The target was an excinuclease ABC subunit C domain protein from Cyanophyceae, possibly just one domain of it: MASYPSFSVDQILSNPNAVNPWLLEAKPFTQKRELPSVAAIYFVLRADEILYSGSSINLRKRWNGSGHRISQLIVDRPLENEIQLTWLRCQGNQRLYLQNMEMALIRGLDPLLNKTFKRTKNK

The starting design was a 92-residue minibinder: SSELFEKKIEFLKKILKELPIENTEDYYDARDPIVDLYEELLKEEENAPPEEKEEIEKLIESLDDLFHDLDDRYMFVLQQKEKKEEEEEEHQ

Structure prediction before any mutation:
Amino acid sequence: MASYPSFSVDQILSNPNAVNPWLLEAKPFTQKRELPSVAAIYFVLRADEILYSGSSINLRKRWNGSGHRISQLIVDRPLENEIQLTWLRCQGNQRLYLQNMEMALIRGLDPLLNKTFKRTKNK
Amino acid sequence: SSELFEKKIEFLKKILKELPIENTEDYYDARDPIVDLYEELLKEEENAPPEEKEEIEKLIESLDDLFHDLDDRYMFVLQQKEKKEEEEEEHQ
Repeated sequence: MASYPSFSVDQILSNPNAVNPWLLEAKPFTQKRELPSVAAIYFVLRADEILYSGSSINLRKRWNGSGHRISQLIVDRPLENEIQLTWLRCQGNQRLYLQNMEMALIRGLDPLLNKTFKRTKNK
Repeated sequence: SSELFEKKIEFLKKILKELPIENTEDYYDARDPIVDLYEELLKEEENAPPEEKEEIEKLIESLDDLFHDLDDRYMFVLQQKEKKEEEEEEHQ
């Protein structure tokens, strides 16, 4: 059985660049109906680029619900056969820190479509 | 109490529906109270009896839906800005 890297909350918050999204649990976008129903931080990957990162309490529900804009963008461009979805499961008490870990990973890995670090006045 | 959290979520839904999201700062300002409430619900769930845990999980799912609605609104704004820039390049 394949073994995927795991990370503690502290590891992600202090060193998000240690996370390599290409080494995580993965499914092609075309198989999104097979995504697990878990809390997770996820990555939208195309070749050597991280296009987008997000999080959800239920990964399968997020990617198979209506109105999901990144899914619509993938279909509209069309990129379906070029996109790999990968994710970090957030188990137990890690769920409390889901958004904090997501933000740390976005700041550290700088996905192309996440413009989260351009706050004008440092709130 | 679950009823108090339900009222807080409904209040946030109403406020956020009317709040314009036009840039990254608007997005993060709108996101902060959702994250705060999410953390409160998870702490409440940790100590709740089993029947209350199920009720709290439904509230967490509702809040997650609200969070994703906000994300999808923000992605729409970003897509519109990219589309406008492409049109300007075509008309130079």

The site spanned a mixed surface of the target. Strands supplied Tyr52, Ser55 and Ser56, with Ile57 in the loop just beyond. Helices contributed the basic Lys61, Arg62 and Arg69, the hydrophobic Ile70 and Leu73, and a stretch from Arg95 to Ile106. A loop near the C-terminus added Leu113 through Arg119.

Every structure and outcome here was computed, and none was measured. The starting design had no reliable pose on the target. Each variant was made from the best design so far, called the parent, and compared with it.

The first variant carried L42F, in the binder's second helix, and its predicted hold on the target was far firmer. The complex now settled into a defined pose, with Phe42 lying against the target's Arg95 and Leu96. An aromatic ring offers a broad face to both a leucine and the long stem of an arginine, which may have helped anchor the helix. This became the parent.

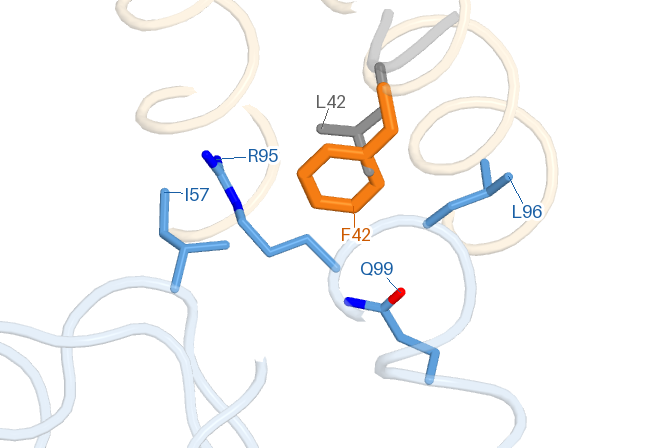
L42F near the target's Arg95 and Leu96, with the old side chain in gray, the new one in orange and target residues in blue. In every panel, a dashed line is a polar contact in that particular model; the description keeps to bonds found in a majority of the models.

H68N, in the third helix, left the modelled hold much looser. The binder's His68 had both hydrogen-bonded to and rested against the target's Ser56 and Arg62, whereas the variant had no dependable pose. Asparagine can also form hydrogen bonds, but it is smaller and may not have reached both partners.

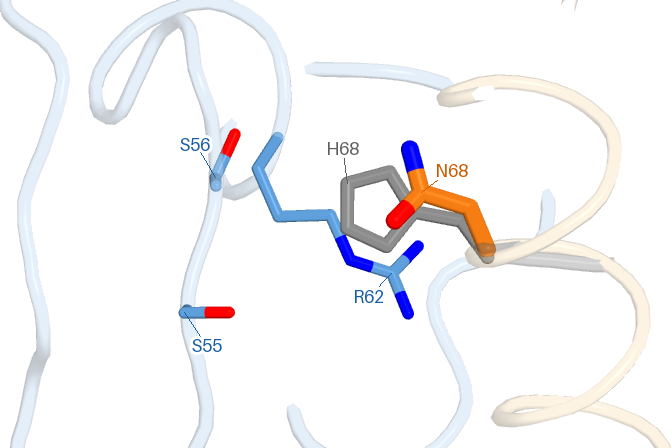
H68N with the target's Ser55, Ser56 and Arg62.

In the D64E variant, predicted recognition of the target was far poorer. Asp64, one turn earlier on the same helix, had made a hydrogen bond to the target's Ser56 and touched Ile57. Glutamate kept the charge and added just one methylene, yet the pose became uncertain, suggesting that length mattered here.

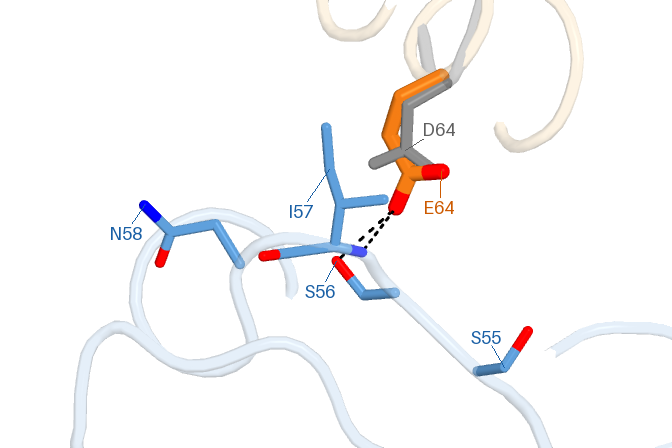
D64E with the target's Ser56, Ile57 and Asn58.

E25D, E45D and D71N together were expected to bind much more loosely than the parent, and gave no settled pose. In the second helix, Glu25 had leaned on the target's Phe117 and Glu45 had formed a salt bridge with Arg95. Asp71, in the third, had only grazed the target's Tyr52 and Arg62. Shortening the glutamates could have pulled them out of reach, but the blame could not be divided.

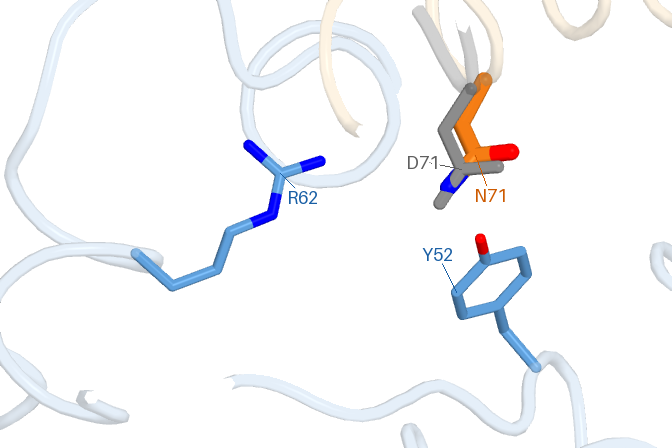
D71N with the target's Tyr52 and Arg62.

With E39R, I60A and H68F, the predicted hold was looser, and the binder took a different pose. Glu39 had hydrogen-bonded to the target's Asn100, while Arg39 hardly brushed Leu96. Ile60 had sat against the target's Ile57, while Ala60 only skimmed Arg95. Phe68 found the target's Ile57, Asn58, Lys61 and Arg62, but its ring could not make histidine's hydrogen bonds. Any of these changes might have contributed.

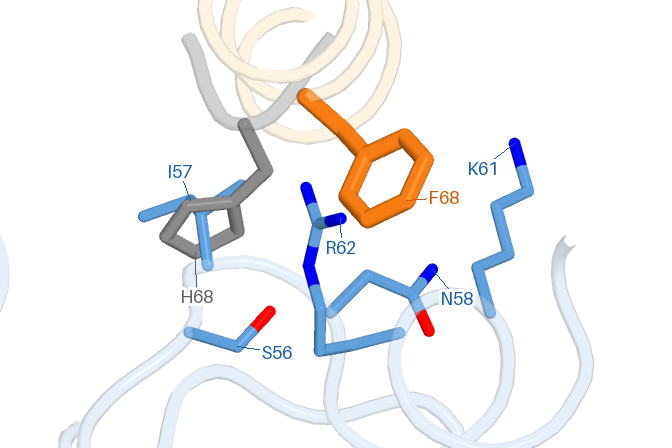
H68F with the target's Ser56, Ile57, Asn58, Lys61 and Arg62, the old binder laid onto the new pose.

D72E left the computed hold far looser, with no trustworthy pose. Asp72, in the third helix, had formed a salt bridge with the target's Arg62, hydrogen-bonded to the backbone of Arg69 and lain against that residue too. A backbone partner has little freedom to move, so a longer acid probably struggled to satisfy both polar interactions at once.

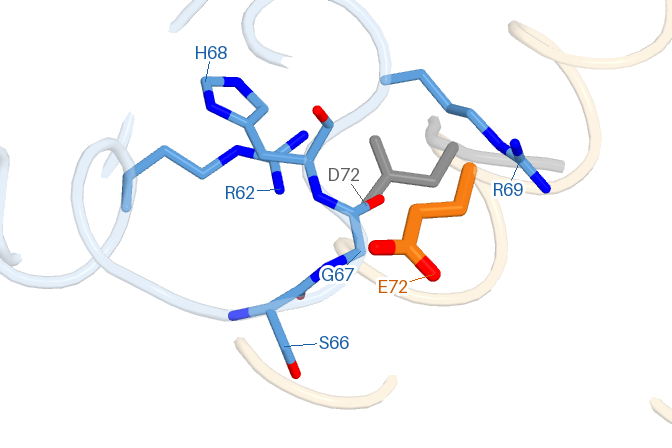
D72E with the target's Arg62, Gly67, His68 and Arg69, the variant laid onto the earlier design's pose.

In the F67L variant, modelled recognition was essentially intact. Phe67, in the third helix, had scarcely reached the target's Ser55 and Glu102, and Leu67 instead rested on Gln99. The binder's Tyr38 and Asp64 gained contacts with the target's Ile57, while its Thr24 lost Thr116 and its Arg31 lost a hydrogen bond to the Gln99 backbone. The trade seemed about even, and the parent kept phenylalanine.

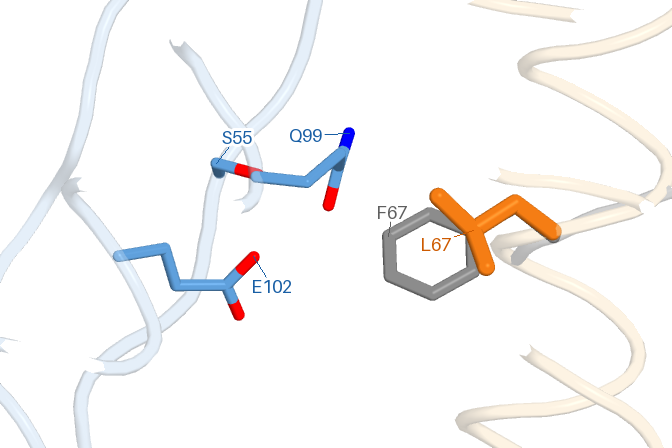
F67L with the target's Ser55, Gln99 and Glu102.

R31W with E61F was predicted to be much looser than the parent, and the pose was no longer clear. Arg31, in the second helix, had paired with the target's Glu102, donated a hydrogen bond to the Gln99 backbone and lain along Met103. Glu61, in the third, had touched the target's Ile57. Tryptophan cannot form a salt bridge, which offered one explanation, though neither substitution was tested alone.

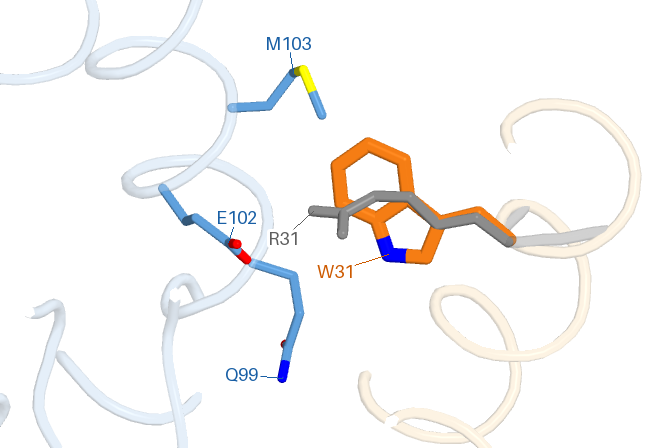
R31W with the target's Gln99, Glu102 and Met103, the variant laid onto the earlier design's pose.

Judged against the parent, the H68Y variant's predicted hold was far looser. The binder's histidine gave up its close fit to the target's Ser56 and Arg62, and no convincing pose emerged. Tyrosine has both a ring and a polar group, but its hydroxyl sits much farther out. With asparagine also faring badly, the position seemed to depend on histidine's particular size and placement of polar atoms.

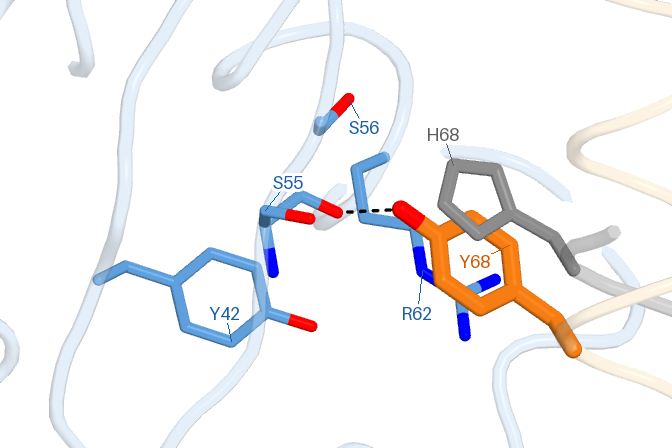
H68Y with the target's Tyr42, Ser55, Ser56 and Arg62.

M75L, in the third helix, made the modelled hold tighter. Met75 had nestled against the target's Tyr52, Arg69 and Ile70, and Leu75 kept these neighbours and added Leu73. A branched, less flexible side chain plausibly filled this largely hydrophobic patch better. Elsewhere, the binder's Glu39, Asp64 and Phe67 picked up contacts with the target's Leu96, Ile57 backbone and Gln99, respectively. The new parent carried L42F and M75L.

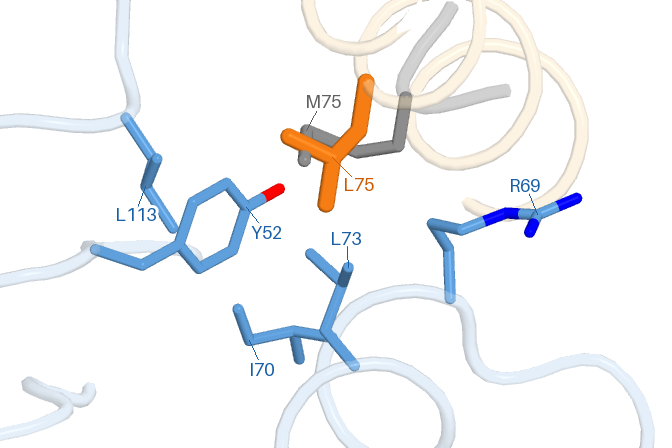
M75L with the target's Tyr52, Arg69, Ile70 and Leu73.

In the variant with S62K and H68N, predicted recognition was far poorer and no stable pose appeared. The binder's Ser62 had made no consistent contact with the target. Its His68, in this parent, had hydrogen-bonded to the backbone of the target's Ser55 while resting on Ser56 and Arg62. H68N had already been costly alone, making it the likelier cause.

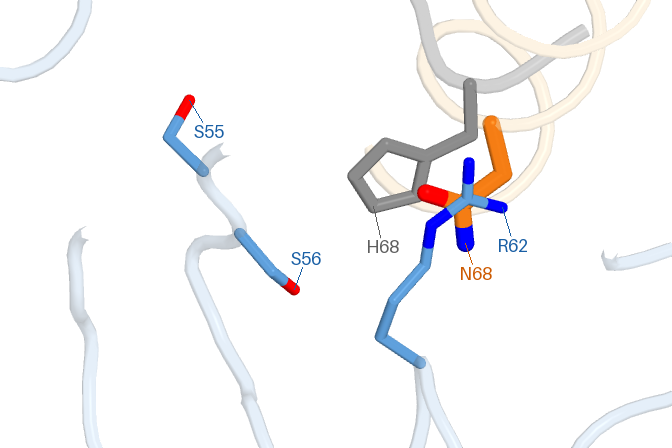
H68N with the target's Ser55, Ser56 and Arg62.

Y28W, H68E and L75W together were expected to bind far more loosely, again without a defined pose. Tyr28, in the second helix, had lain against the target's Met103 and Phe117, His68 against Ser56 and Arg62, and Leu75 in the patch around Tyr52 and Ile70. The tryptophans may have been too bulky, or glutamate a poor stand-in for histidine. The variant could not separate these possibilities.

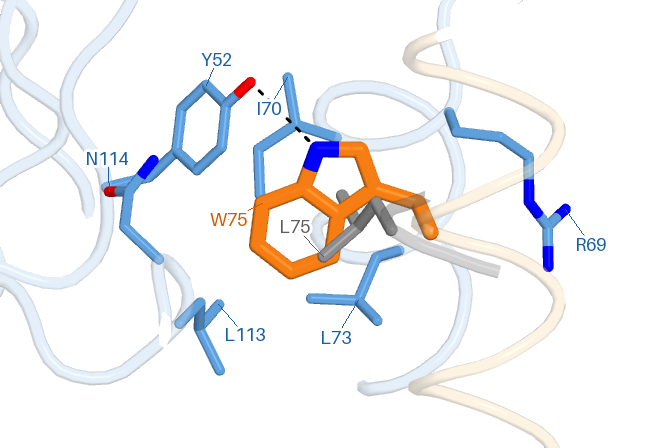
L75W with the target's Tyr52, Ile70, Leu73 and Leu113.

With R31Q and F67Y, the computed hold was looser than the parent's. Gln31 made only glancing contact with the target's Met103, giving up arginine's salt bridge to Glu102 and hydrogen bond to the Gln99 backbone. Tyr67 stayed on the target's Gln99 and added its own hydrogen bond to Glu102, while the binder's Tyr28 slipped off Phe117. One reading was that a neutral hydrogen bond did not make up for the lost charge pair.

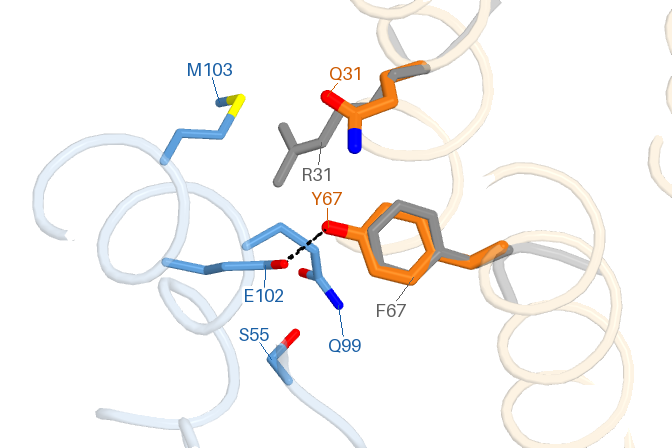
F67Y and R31Q with the target's Gln99, Glu102 and Met103.

F42L and E46Y, both in the second helix, left the predicted hold much looser. Leu42 still met the target's Arg95 and Leu96, and Tyr46, like the glutamate before it, only grazed Asn93. The binder's Glu39 and Lys43 lost touch with the target's Leu96, while its Tyr38 gained Ile57. These modest shifts did not explain so large a drop, though it agreed with the earlier preference for phenylalanine at 42.

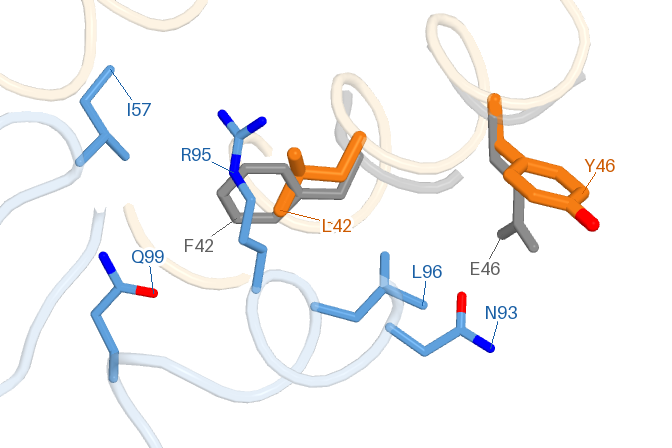
F42L and E46Y with the target's Asn93, Arg95 and Leu96.

In the variant with T24P and Q79W, modelled recognition was better. Position 24, at the start of the second helix, moved from the target's Phe117 to Thr116. Position 79, in the third helix, moved from the target's Leu73 to Asp76. The binder's His68 traded its Ser55 backbone bond for hydrogen bonds to Ser56 and Arg62, and also touched the target's own His68. The binder's Glu39 and Leu75 lost contact with the target's Leu96 and Arg69, respectively.

Proline often suits the first turn of a helix and tryptophan offers a large surface, so either could have helped. Both passed into the new parent.

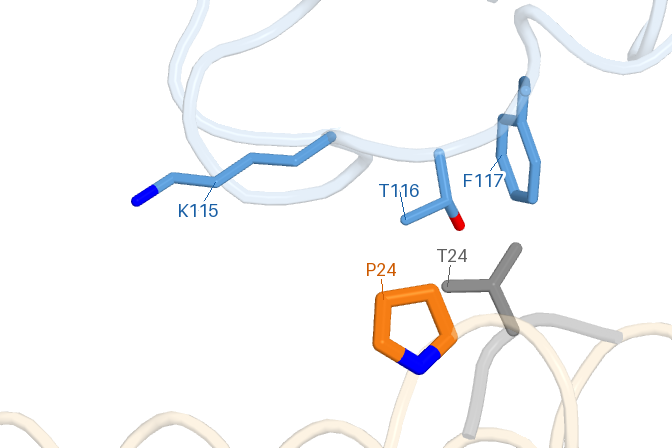
T24P with the target's Lys115, Thr116 and Phe117.

D64E combined with H68N was predicted to be far looser than this parent, although a pose survived. Glu64 kept the hydrogen bond to the target's Ser56 and added one to the Ile57 backbone. Asn68 held on to the target's Arg62 but lost Ser56 and His68, fitting the idea that asparagine was too small. Farther away, the binder's Asp32 gained a salt bridge with the target's Arg119, and its Leu78 left Leu113.

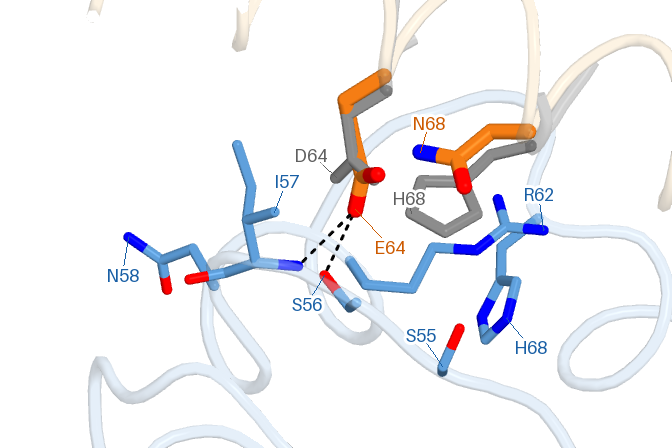
D64E and H68N with the target's Ser56, Ile57, Arg62 and His68.

The F76K variant's predicted hold was looser. Phe76, in the third helix, had covered the target's Leu73, whereas Lys76 lay against Arg69, bringing two positive charges together. The binder's Glu82 also lost its salt bridge with the target's Arg77, and Trp79 shifted from Asp76 to Leu73. Repulsion and the lost hydrophobic contact probably outweighed the new contacts that the binder's Tyr28 and Asp32 made with the target's Arg119.

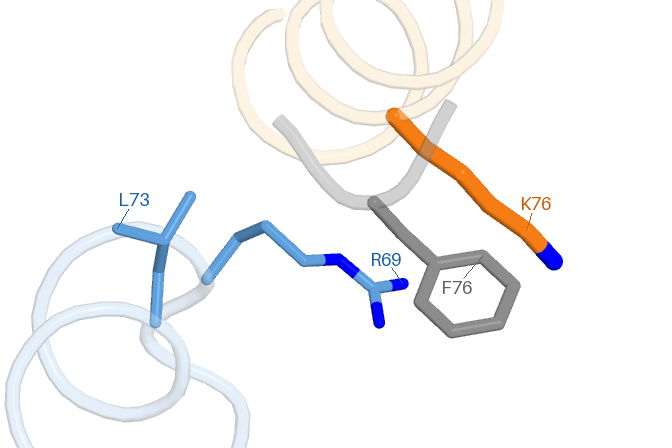
F76K with the target's Arg69 and Leu73.

D64E alone, now on this parent, left the modelled hold far looser. Locally, Glu64 looked well placed, touching and hydrogen-bonding to both the target's Ser56 and Ile57. The binder's Leu75 and Trp79 even gained the target's Arg69 and Leu73, respectively. However, the binder's Asp65 lost its salt bridge with the target's Lys61, and its His68 exchanged hydrogen bonds to Ser56 and Arg62 for one to the Ser55 backbone. The longer acid may have made its own contacts at its neighbours' expense.

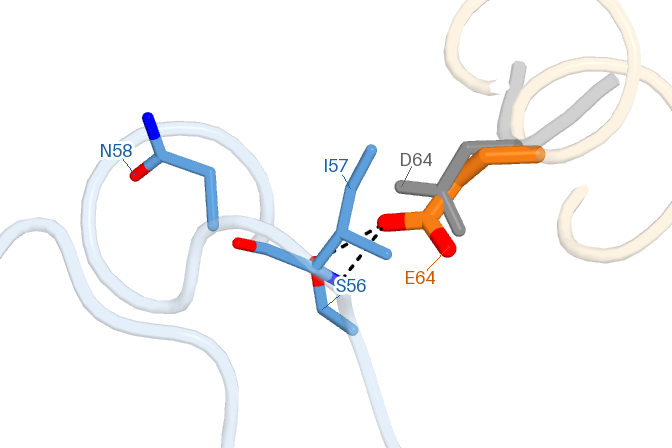
D64E with the target's Ser56, Ile57 and Asn58.

In the variant with F76V, L78M and E82R, all in the third helix, predicted recognition was better. Val76 stayed on the target's Leu73 and Met78 on Leu113, preserving both hydrophobic contacts. Arg82 replaced a salt bridge to the target's Arg77 with a positive charge near both Arg46 and Arg77, which would ordinarily be unfavorable.

The gain may have come from a closer fit to the target's C-terminal loop. The binder's Trp79 left Asp76 and reached Leu113, its Pro24 met Lys115, and its Tyr74 hydrogen-bonded to the Lys115 backbone. No single substitution could be credited, and all three were kept.

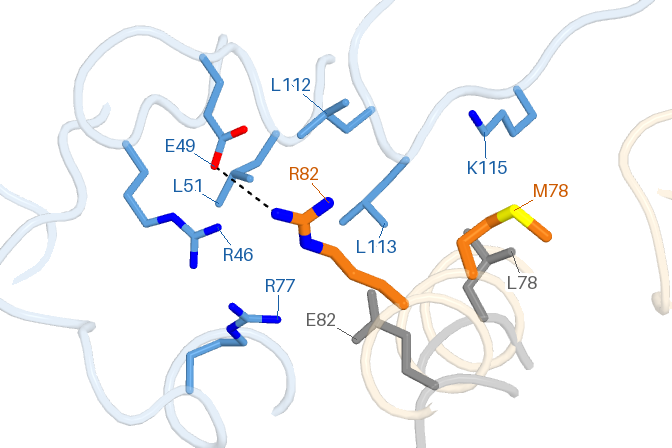
E82R and L78M with the target's Arg46, Arg77 and Leu113.

That variant was the best design overall. It carried T24P, L42F, M75L, F76V, L78M, Q79W and E82R, had a well-defined modelled interface and was predicted to bind far better than the start.

Its sequence was: SSELFEKKIEFLKKILKELPIENPEDYYDARDPIVDLYEELFKEEENAPPEEKEEIEKLIESLDDLFHDLDDRYLVVMWQKRKKEEEEEEHQ

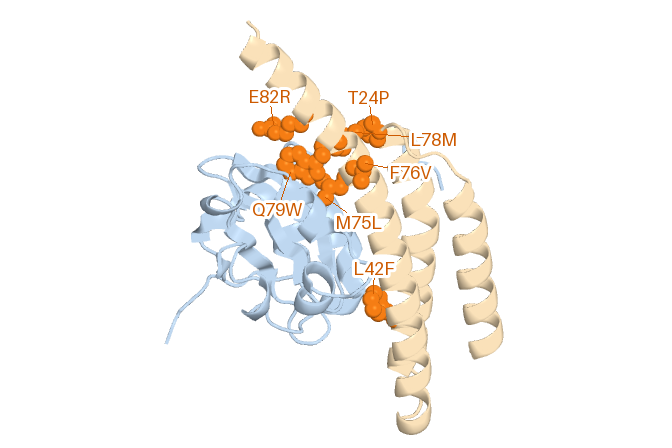
The final complex, with the target in pale blue, the binder in pale orange and side chains that differ from the start as orange spheres.

For this target, the predictions favored two binder helices, with hydrophobic anchors flanking a closely fitted polar centre. One anchor was phenylalanine at binder position 42, against the target's Arg95 and Leu96. The other was leucine at 75, against the target's Tyr52, Ile70, Leu73 and Leu113, accompanied by nonpolar side chains at 76, 78 and 79.

In the centre, they favored short acids at 64 and 72, serving the target's Ser56 and Arg62, respectively, and histidine at 68 to bridge those two residues. Arginine at 31 appeared to suit the target's Glu102 and Gln99 backbone, although it was only ever changed alongside other positions. In the final model, the binder's Asp32, Glu45, Glu57, Asp65 and Glu86 also formed salt bridges with the target's basic residues, while position 67 had earlier accepted leucine about as well as phenylalanine.

The changes to avoid, by these predictions, were lengthening Asp64 or Asp72, replacing the binder's His68, returning to leucine at 42, and putting a positive charge at 76 beside the target's Arg69. Even substitutions that looked conservative were costly in the polar centre, where exact reach seemed to matter as much as charge.